# Reshaping a nanobody against a STAS/SEC14 domain

A tryptophan on a helix is the landmark of this site on a STAS/SEC14 domain-containing protein from Sphingomonas chungangi. With it come a phenylalanine on a strand and, on another helix, a positively charged lysine and arginine. All structures and outcomes here are model predictions, and none has been checked at the bench.

Target: MIERVWDEETGIIYVSGLGEWTQADVDDHYSALRRMIGDLRREGKPIRVLSDISQATRQGYAREEHILTQMRRTFRAGDRVAMVTAGASDKAYVRSIVTGLDIAVFASKLPAEMWLLLDEVGAPPPSP

Starting nanobody: QVQLVESGGGLAKPGGSLRLSCVATGTISSLYIVGWYRQAPGKDRELVAEIYTGGSTTYADSVKGRFTISRDDAKNAVYLQMSDLKSEDTAVYYCNIERLPRGGFGGRVTDYWGQGTRVTVSS

Predicted structure:
């Protein structure tokens, strides 16, 4: 089961993935997420996603590759995507799966939220 | 570039203590996560402990109450204090700095790893 909730107060899309997922579960999720993201982009809002997979099982190679394909079709430069694992035990595994994407993996929710909420206004200029 | 130099590994008896150190050369200017990972023969590398820029820490269940991660920003150093060592703690320990991007997609999550320091716990 995969759920998603827009939290207007924080500006974060909270995704909660529980257990094992079918391809239909993944497809339905990403279809709904892309609609939500589209609405937010039209409102000029930044895209910040916290994907809590701390209660998910490992999905297996074929499902994981499908999920990666969906992520590539969904997210753009400037979006922030954090994945939160079940503490330390799964962090290295999840990092190995998403190594080809610019996704940050966290072993707990608090630092993920802190990173997602960083204000880009007033960022220092790039170093030469 | 950032280079990591680990030290403090060695042989310990069960119930003993070791302190691992990781000193970074170069500048770490952004948000980061510093962690210790370990890999025992025939096993996957696992996160042991980590500390985020804001100070929050996470520990593997197997080391909670026995290991403490800390940092000294003035020295660009991170430490792992290991107490009440067990034979199951035998592994190569790696220091890792994970640099968090400002922009996510199109920004780059980058890793810096040390060469590893061996910890052996045996009677």
């Amino acid at each position: 089961m995969i759920e998603r909730v827009w939290d207007e107060e924080t500006g974060i899309i909270y995704v909660s993935g529980l257990g094992e997922w079918t391809q239909a579960d993944v497809d339905d999720h990403y279809s709904a997420l892309r609609r939500m993201i589209g609405d937010l982009r039209r409102e000029g809002k930044p895209i910040r996603v916290l994907s809590d997979i701390s209660q998910a099982t490992r999905q297996g190679y074929a499902r994981e590759e499908h999920i990666l394909t969906q992520m590539r079709r969904t997210f753009r430069a400037g979006d922030r995507v954090a994945m939160v694992t079940a503490g330390a035990s799964d962090k290295a595994y999840v990092r190995s799966i998403v190594t080809g994407l610019d996704i940050a993996v966290f072993a707990s929710k608090l630092p993920a939220e802190m990173w997602l909420l960083l204000d880009e206004v007033g960022a220092p200029p790039p170093s030469p | 570039q950032v280079q990591l130099v680990e030290s403090g590994g060695g042989l310990a008896k069960p119930g003993g203590s070791l302190r691992l150190s990781c000193v970074a050369t170069g500048t770490i200017s952004s948000l980061y996560i510093v962690g210790w990972y370990r890999q025992a023969p025939g096993k996957d590398r696992e996160l042991v402990a980590e500390i985020y820029t804001g100070g929050s820490t996470t520990y593997a269940d197997s080391v909670k109450g026995r290991f403490t991660i800390s940092r000294d920003d003035a020295k660009n150093a991170v430490y792992l204090q290991m107490s009440d060592l067990k034979s199951e703690d035998t592994a190569v320990y790696y220091c890792n700095i994970e640099r968090l991007p400002r922009g996510g997609f199109g920004g780059r999550v980058t890793d810096y790893w040390g060469q590893g320091t061996r910890v052996t716990v045996s009677s």

Numbering runs sequentially along each chain, with no antibody scheme. Each variant is built on and compared with the best design so far, called the reference.

## 1. What does serine 56 to aspartate do?

The binder's Ser56, in CDR2, grazes target Pro111.

Result: The variant underperforms in silico and is dropped. Aspartate brushes target Leu110 and Pro111, while binder Tyr52 trades target Met114 for Phe106. A charge probably suits this nonpolar patch poorly.

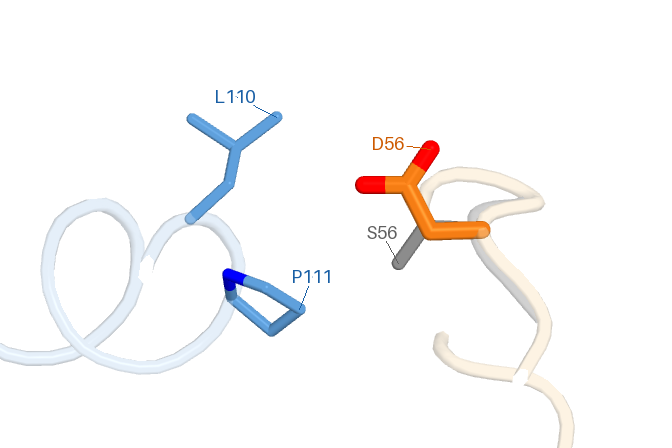
Serine 56 to aspartate, with the old side chain gray, the new one orange, and target Leu110 and Pro111 blue. These views use one predicted model apiece and draw its polar contacts as dashes; the description keeps to bonds found in a majority of the models.

## 2. How does phenylalanine 105 to tyrosine fare?

In CDR3, Phe105 packs against target Phe75, Leu101 and Ile103 and hydrogen-bonds backbone to backbone with Asp79.

Result: The mutation is predicted to be advantageous and joins the reference. The ring leaves those partners for target Pro124, and binder Thr58 gains target Ala88. The hydroxyl may prefer a less oily setting, though the contacts do not clearly explain the gain.

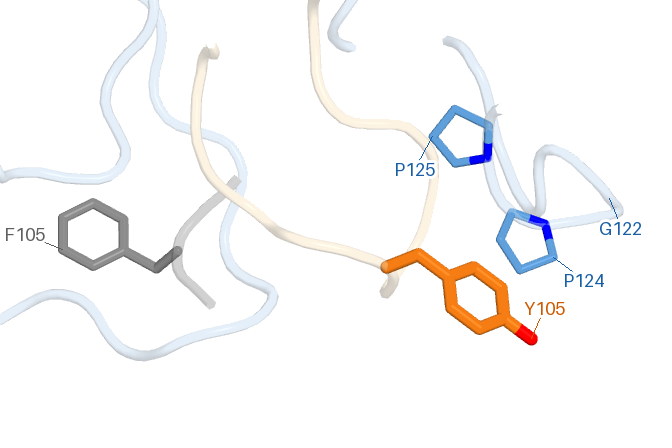
Phenylalanine 105 to tyrosine near target Gly122, Pro124 and Pro125, with the old binder overlaid on the new pose.

## 3. What about tyrosine 52 to phenylalanine, arginine 108 to leucine and tyrosine 112 to aspartate?

Tyr52 rests on target Pro111 and Met114. In CDR3, Arg108 skims target Asp102, and Tyr112 has no steady partner.

Result: The trio underperforms in silico. Phe52 keeps both contacts, Leu108 packs against target Asp102, and Asp112 stays unengaged. Binder Thr58 loses target Ala88, and binder Asn96 its hydrogen bond to target Arg95. No single mutation can be blamed.

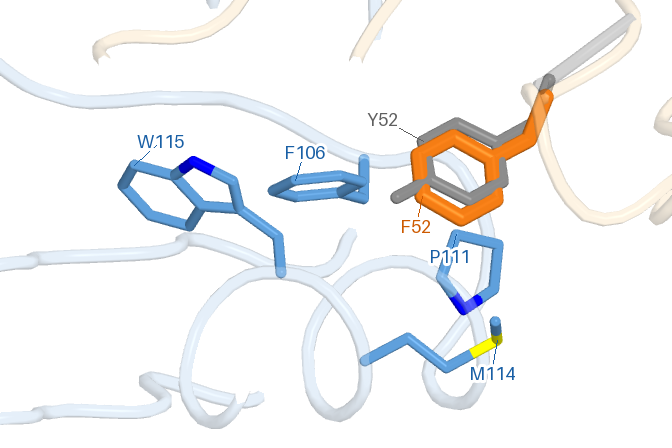
Tyrosine 52 to phenylalanine among target Phe106, Pro111, Met114 and Trp115.

## 4. What follows from glutamate 50 to aspartate?

Glu50, in CDR2, lies against target Lys91 and forms a salt bridge with it.

Result: On its own, this mutation underperforms in silico. The bridge survives, but the shorter acid no longer packs against the lysine, which may outweigh new CDR3 contacts with target Asp102, Ile103 and Ala123.

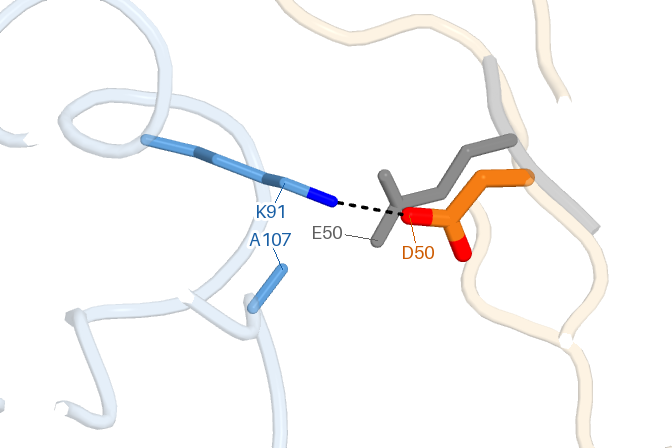
Glutamate 50 to aspartate beside target Lys91 and Ala107.

## 5. Does arginine 102 to serine matter?

The binder's Arg102, in CDR3, lightly touches target Arg80, Val121 and Pro125.

Result: Serine is predicted to be tolerated, with no real gain, so arginine stays. The pose shifts and serine finds no steady partner, suggesting that those glancing contacts contribute little.

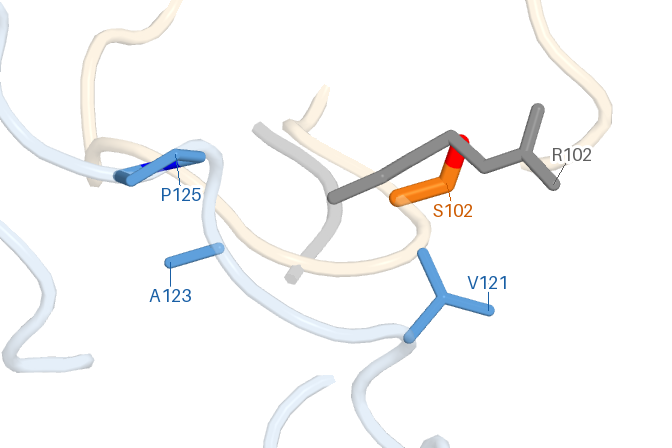
Arginine 102 to serine near target Val121, Ala123 and Pro125.

## 6. How does tyrosine 52 to arginine fare?

This CDR2 ring lies on target Pro111 and Met114.

Result: Arginine is predicted to be severely damaging, and no reliable pose emerges. A flexible, charged chain is probably a poor substitute for a flat ring on these nonpolar residues.

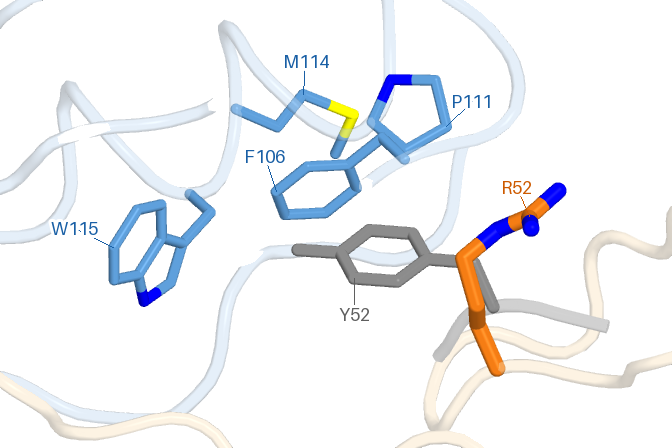
Tyrosine 52 to arginine with target Phe106, Pro111, Met114 and Trp115.

## 7. What does threonine 27 to leucine do?

Thr27, in CDR1, just reaches Pro128 at the target's end.

Result: The variant underperforms in silico. Leucine makes no lasting contact, while binder Thr58 and Tyr105 lose target Ala88 and Pro124, respectively. The cost may therefore be indirect.

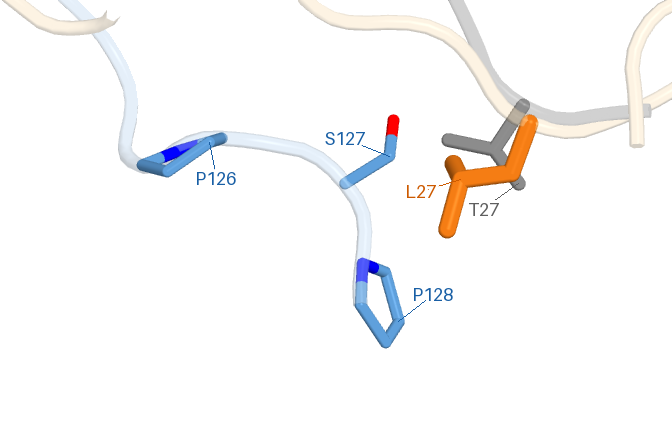
Threonine 27 to leucine near target Pro126, Ser127 and Pro128.

## 8. What about glutamate 50 to aspartate, glycine 103 to aspartate and glycine 104 to serine?

Glu50 pairs with target Lys91. In CDR3, Gly103 grazes target Arg80, Asp119 and Val121, while Gly104 has no steady partner.

Result: The combination outperforms the reference in silico and replaces it. Asp50 keeps the salt bridge, Asp103 brushes target Glu120 and Val121, and Ser104 packs against target Gly78 and hydrogen-bonds to Glu120. Binder Arg102 and Arg108 gain hydrogen bonds with target Arg80 and Gly100, respectively. Since Asp50 alone underperformed, the loop mutations plausibly help, but their shares cannot be separated.

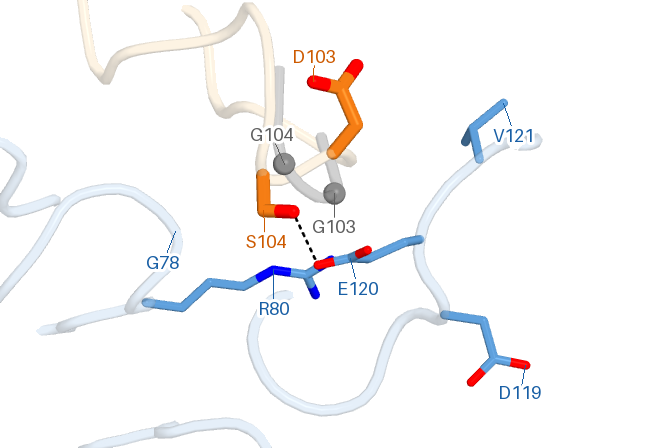
Glycine 103 to aspartate and glycine 104 to serine among target Gly78, Arg80, Asp119, Glu120 and Val121.

## 9. What follows from glutamate 98 to tryptophan, arginine 102 to lysine and valine 109 to proline?

All lie in CDR3. Glu98 forms salt bridges with target Lys91 and Arg95, and Arg102 contacts target Arg80 and Val121. Val109 packs against target Asp102, Ile103, Ala104 and Trp115, its backbone hydrogen-bonding to Asp102.

Result: The set is predicted to be highly damaging, leaving no trustworthy pose. Tryptophan cannot form salt bridges and proline lacks a backbone NH, so either could contribute, but no mutation is isolated.

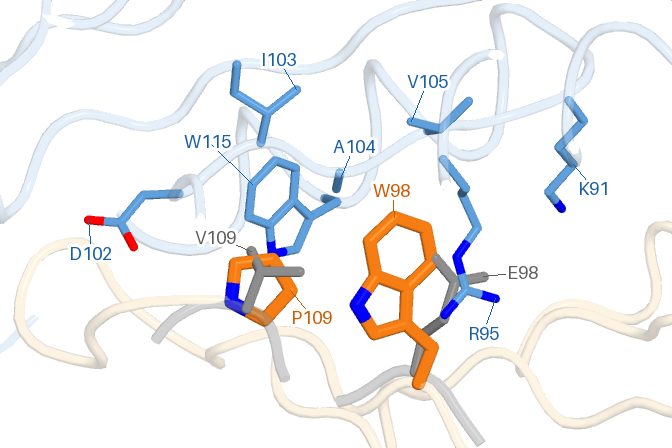
Valine 109 to proline and glutamate 98 to tryptophan with target Lys91, Arg95, Asp102 and Trp115.

## 10. How does isoleucine 33 to methionine fare?

Ile33, in CDR1, sits against target Phe106.

Result: Methionine is predicted to be advantageous and is carried forward. It keeps the same partner, although binder Glu98 loses its bridge to target Lys91 and binder Arg108 its bond to target Gly100. A flexible, unbranched chain may fit the ring better, but the contacts alone do not show why.

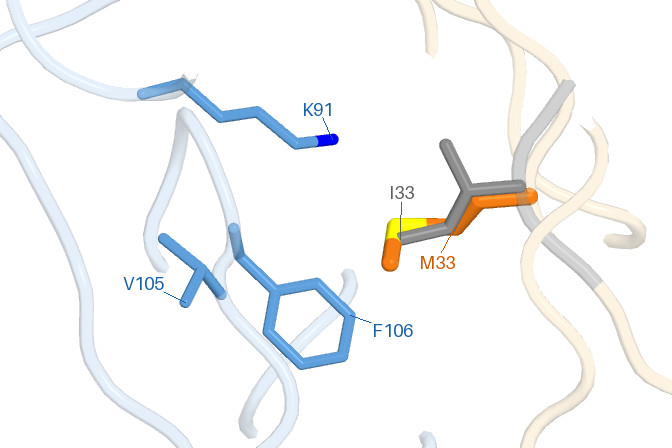
Isoleucine 33 to methionine beside target Lys91, Val105 and Phe106.

## 11. Does aspartate 103 to glutamate matter?

The binder's Asp103 has only glancing contact with target Arg80 and Glu120.

Result: Glutamate underperforms badly in silico. It still skims target Arg80, and so small a change in contacts leaves the loss unexplained.

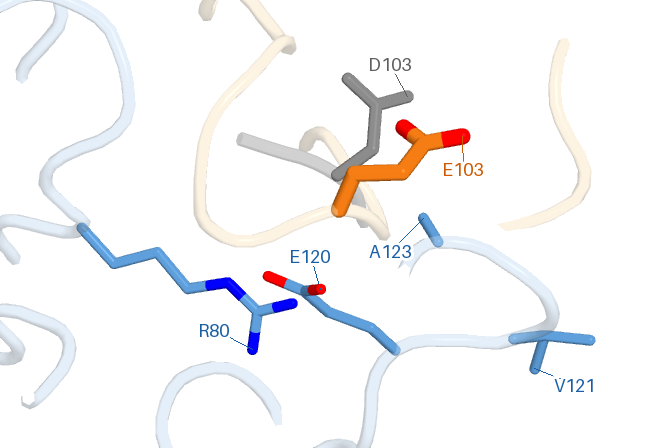
Aspartate 103 to glutamate near target Arg80, Glu120, Val121 and Ala123.

## 12. What about aspartate 50 to glutamate, serine 104 to glycine and arginine 108 to proline?

Asp50 forms a salt bridge with target Lys91, as Arg108 does with target Asp102. Ser104 hydrogen-bonds to target Glu120.

Result: Together they are predicted to be very damaging. Glu50 keeps its bridge, but Gly104 loses its partner and Pro108 merely grazes target Asp102. Binder Tyr32 gains contacts while binder Leu31, Ser56 and Arg102 lose some. Weaker CDR3 anchoring is a plausible cause, though the mutations are not separated.

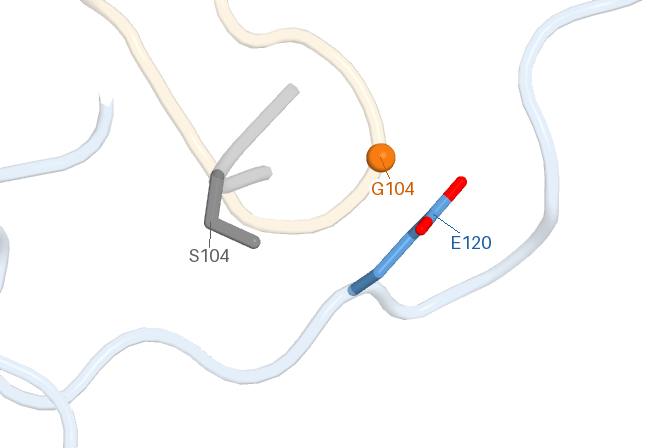
Serine 104 to glycine near target Glu120, with the old binder overlaid on the new pose.

## 13. What does glycine 107 to proline do?

Gly107, in CDR3, makes no steady target contact.

Result: The variant falls far short of the reference in silico. Proline finds no partner either, although binder Glu98 regains its bridge to target Lys91. The loop probably needs a backbone shape that proline forbids.

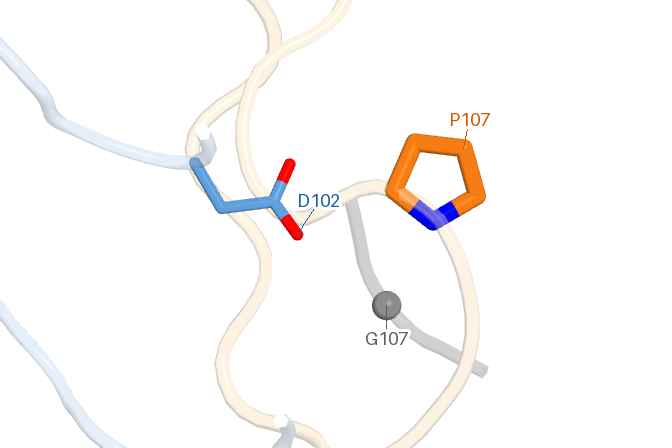
Glycine 107 to proline near target Asp102, with the old binder overlaid on the new pose.

## 14. How does proline 101 to tyrosine fare?

Pro101, in CDR3, packs against target Trp115 and hydrogen-bonds to it through the backbone.

Result: Tyrosine is predicted to be strongly damaging. The pose shifts, and the new ring only brushes target Trp115, Val121 and Gly122. Binder Arg102 loses its hydrogen bond to target Arg80 and sits close to that like charge. Proline likely both fits the tryptophan and braces the loop.

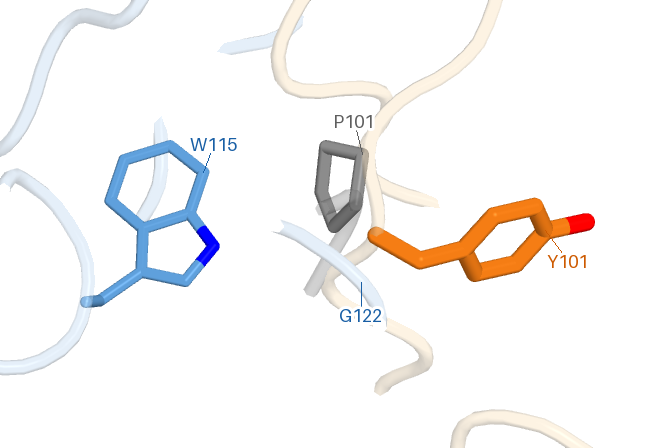
Proline 101 to tyrosine beside target Trp115 and Gly122.

## 15. What follows from valine 109 to arginine?

The binder's Val109 nestles against target Asp102, Ile103 and Ala104.

Result: Arginine underperforms in silico. It hydrogen-bonds with target Asp102 and Ile103 and still packs against Ala104, but its charge approaches target Arg95. Repulsion may outweigh the new bonds.

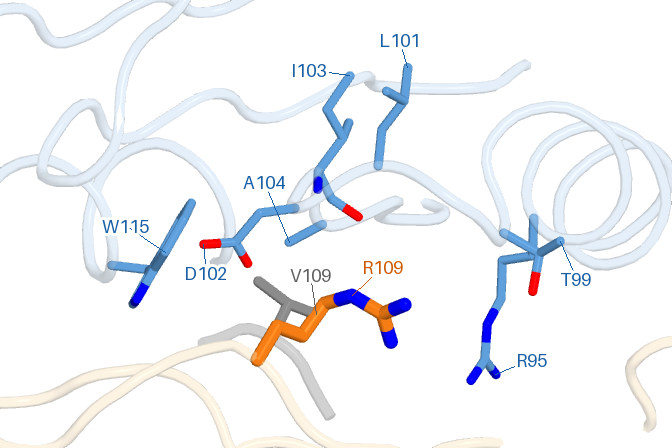
Valine 109 to arginine with target Arg95, Asp102, Ile103 and Ala104.

## 16. Does leucine 31 to arginine matter?

Leu31, in CDR1, packs against target Leu118.

Result: A large loss is predicted. Arginine still reaches target Leu118, but probably at the price of placing a charge against a hydrophobic surface.

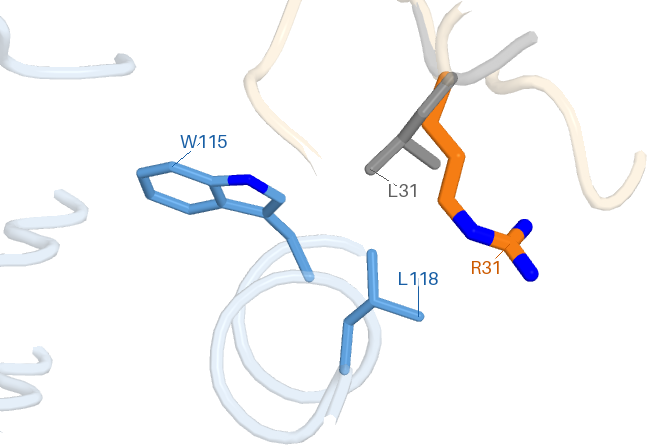
Leucine 31 to arginine beside target Trp115 and Leu118.

## 17. What does aspartate 103 to arginine do?

In the reference, Asp103 skims target Arg80 and Glu120.

Result: The variant underperforms in silico, though less than the glutamate version. Arginine packs against target Ala123 instead. Both longer residues lose despite opposite charges, so size may matter more than charge here.

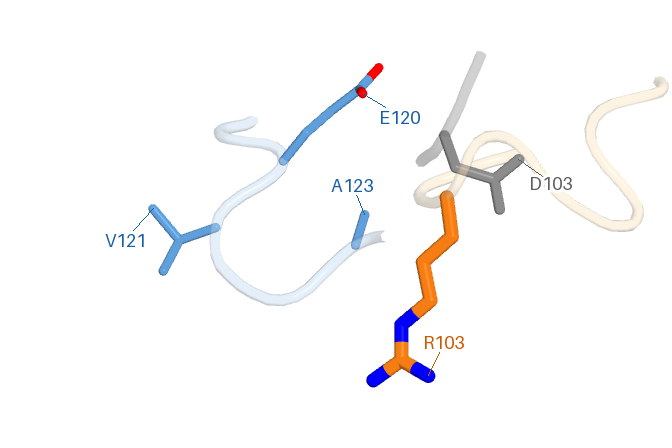
Aspartate 103 to arginine near target Glu120, Val121 and Ala123.

## What does this target want?

The best design is variant 10, carrying Met33, Asp50, Asp103, Ser104 and Tyr105. It far outperforms the starting nanobody in silico, with a confidently predicted interface.

Final nanobody: QVQLVESGGGLAKPGGSLRLSCVATGTISSLYMVGWYRQAPGKDRELVADIYTGGSTTYADSVKGRFTISRDDAKNAVYLQMSDLKSEDTAVYYCNIERLPRDSYGGRVTDYWGQGTRVTVSS

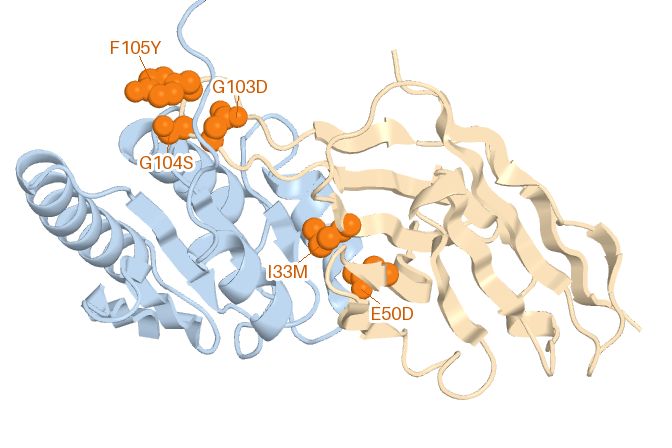
The final complex, with the target pale blue, the binder pale orange and side chains that differ from the start as orange spheres.

The predictions favor nonpolar cover for the target's hydrophobic face: binder Leu31 on Leu118, Met33 on Phe106, Tyr52 on Pro111, and Leu100 and Pro101 on Trp115. The target's basic helix is met by acids, with binder Asp50 facing Lys91, and Glu98 and Asp111 facing Arg95.

Along the target's loops, the favored CDR3 offers Ser104 to Glu120, Tyr105 to Ala123, Arg108 to Asp102 and a neutral Val109 to Ile103 and Ala104. It also keeps a short residue at binder position 103 and glycine at 107.

The predictions argue against arginine at binder positions 31, 52 and 109, aspartate at 56, proline at 107, and a bulky ring in place of Pro101.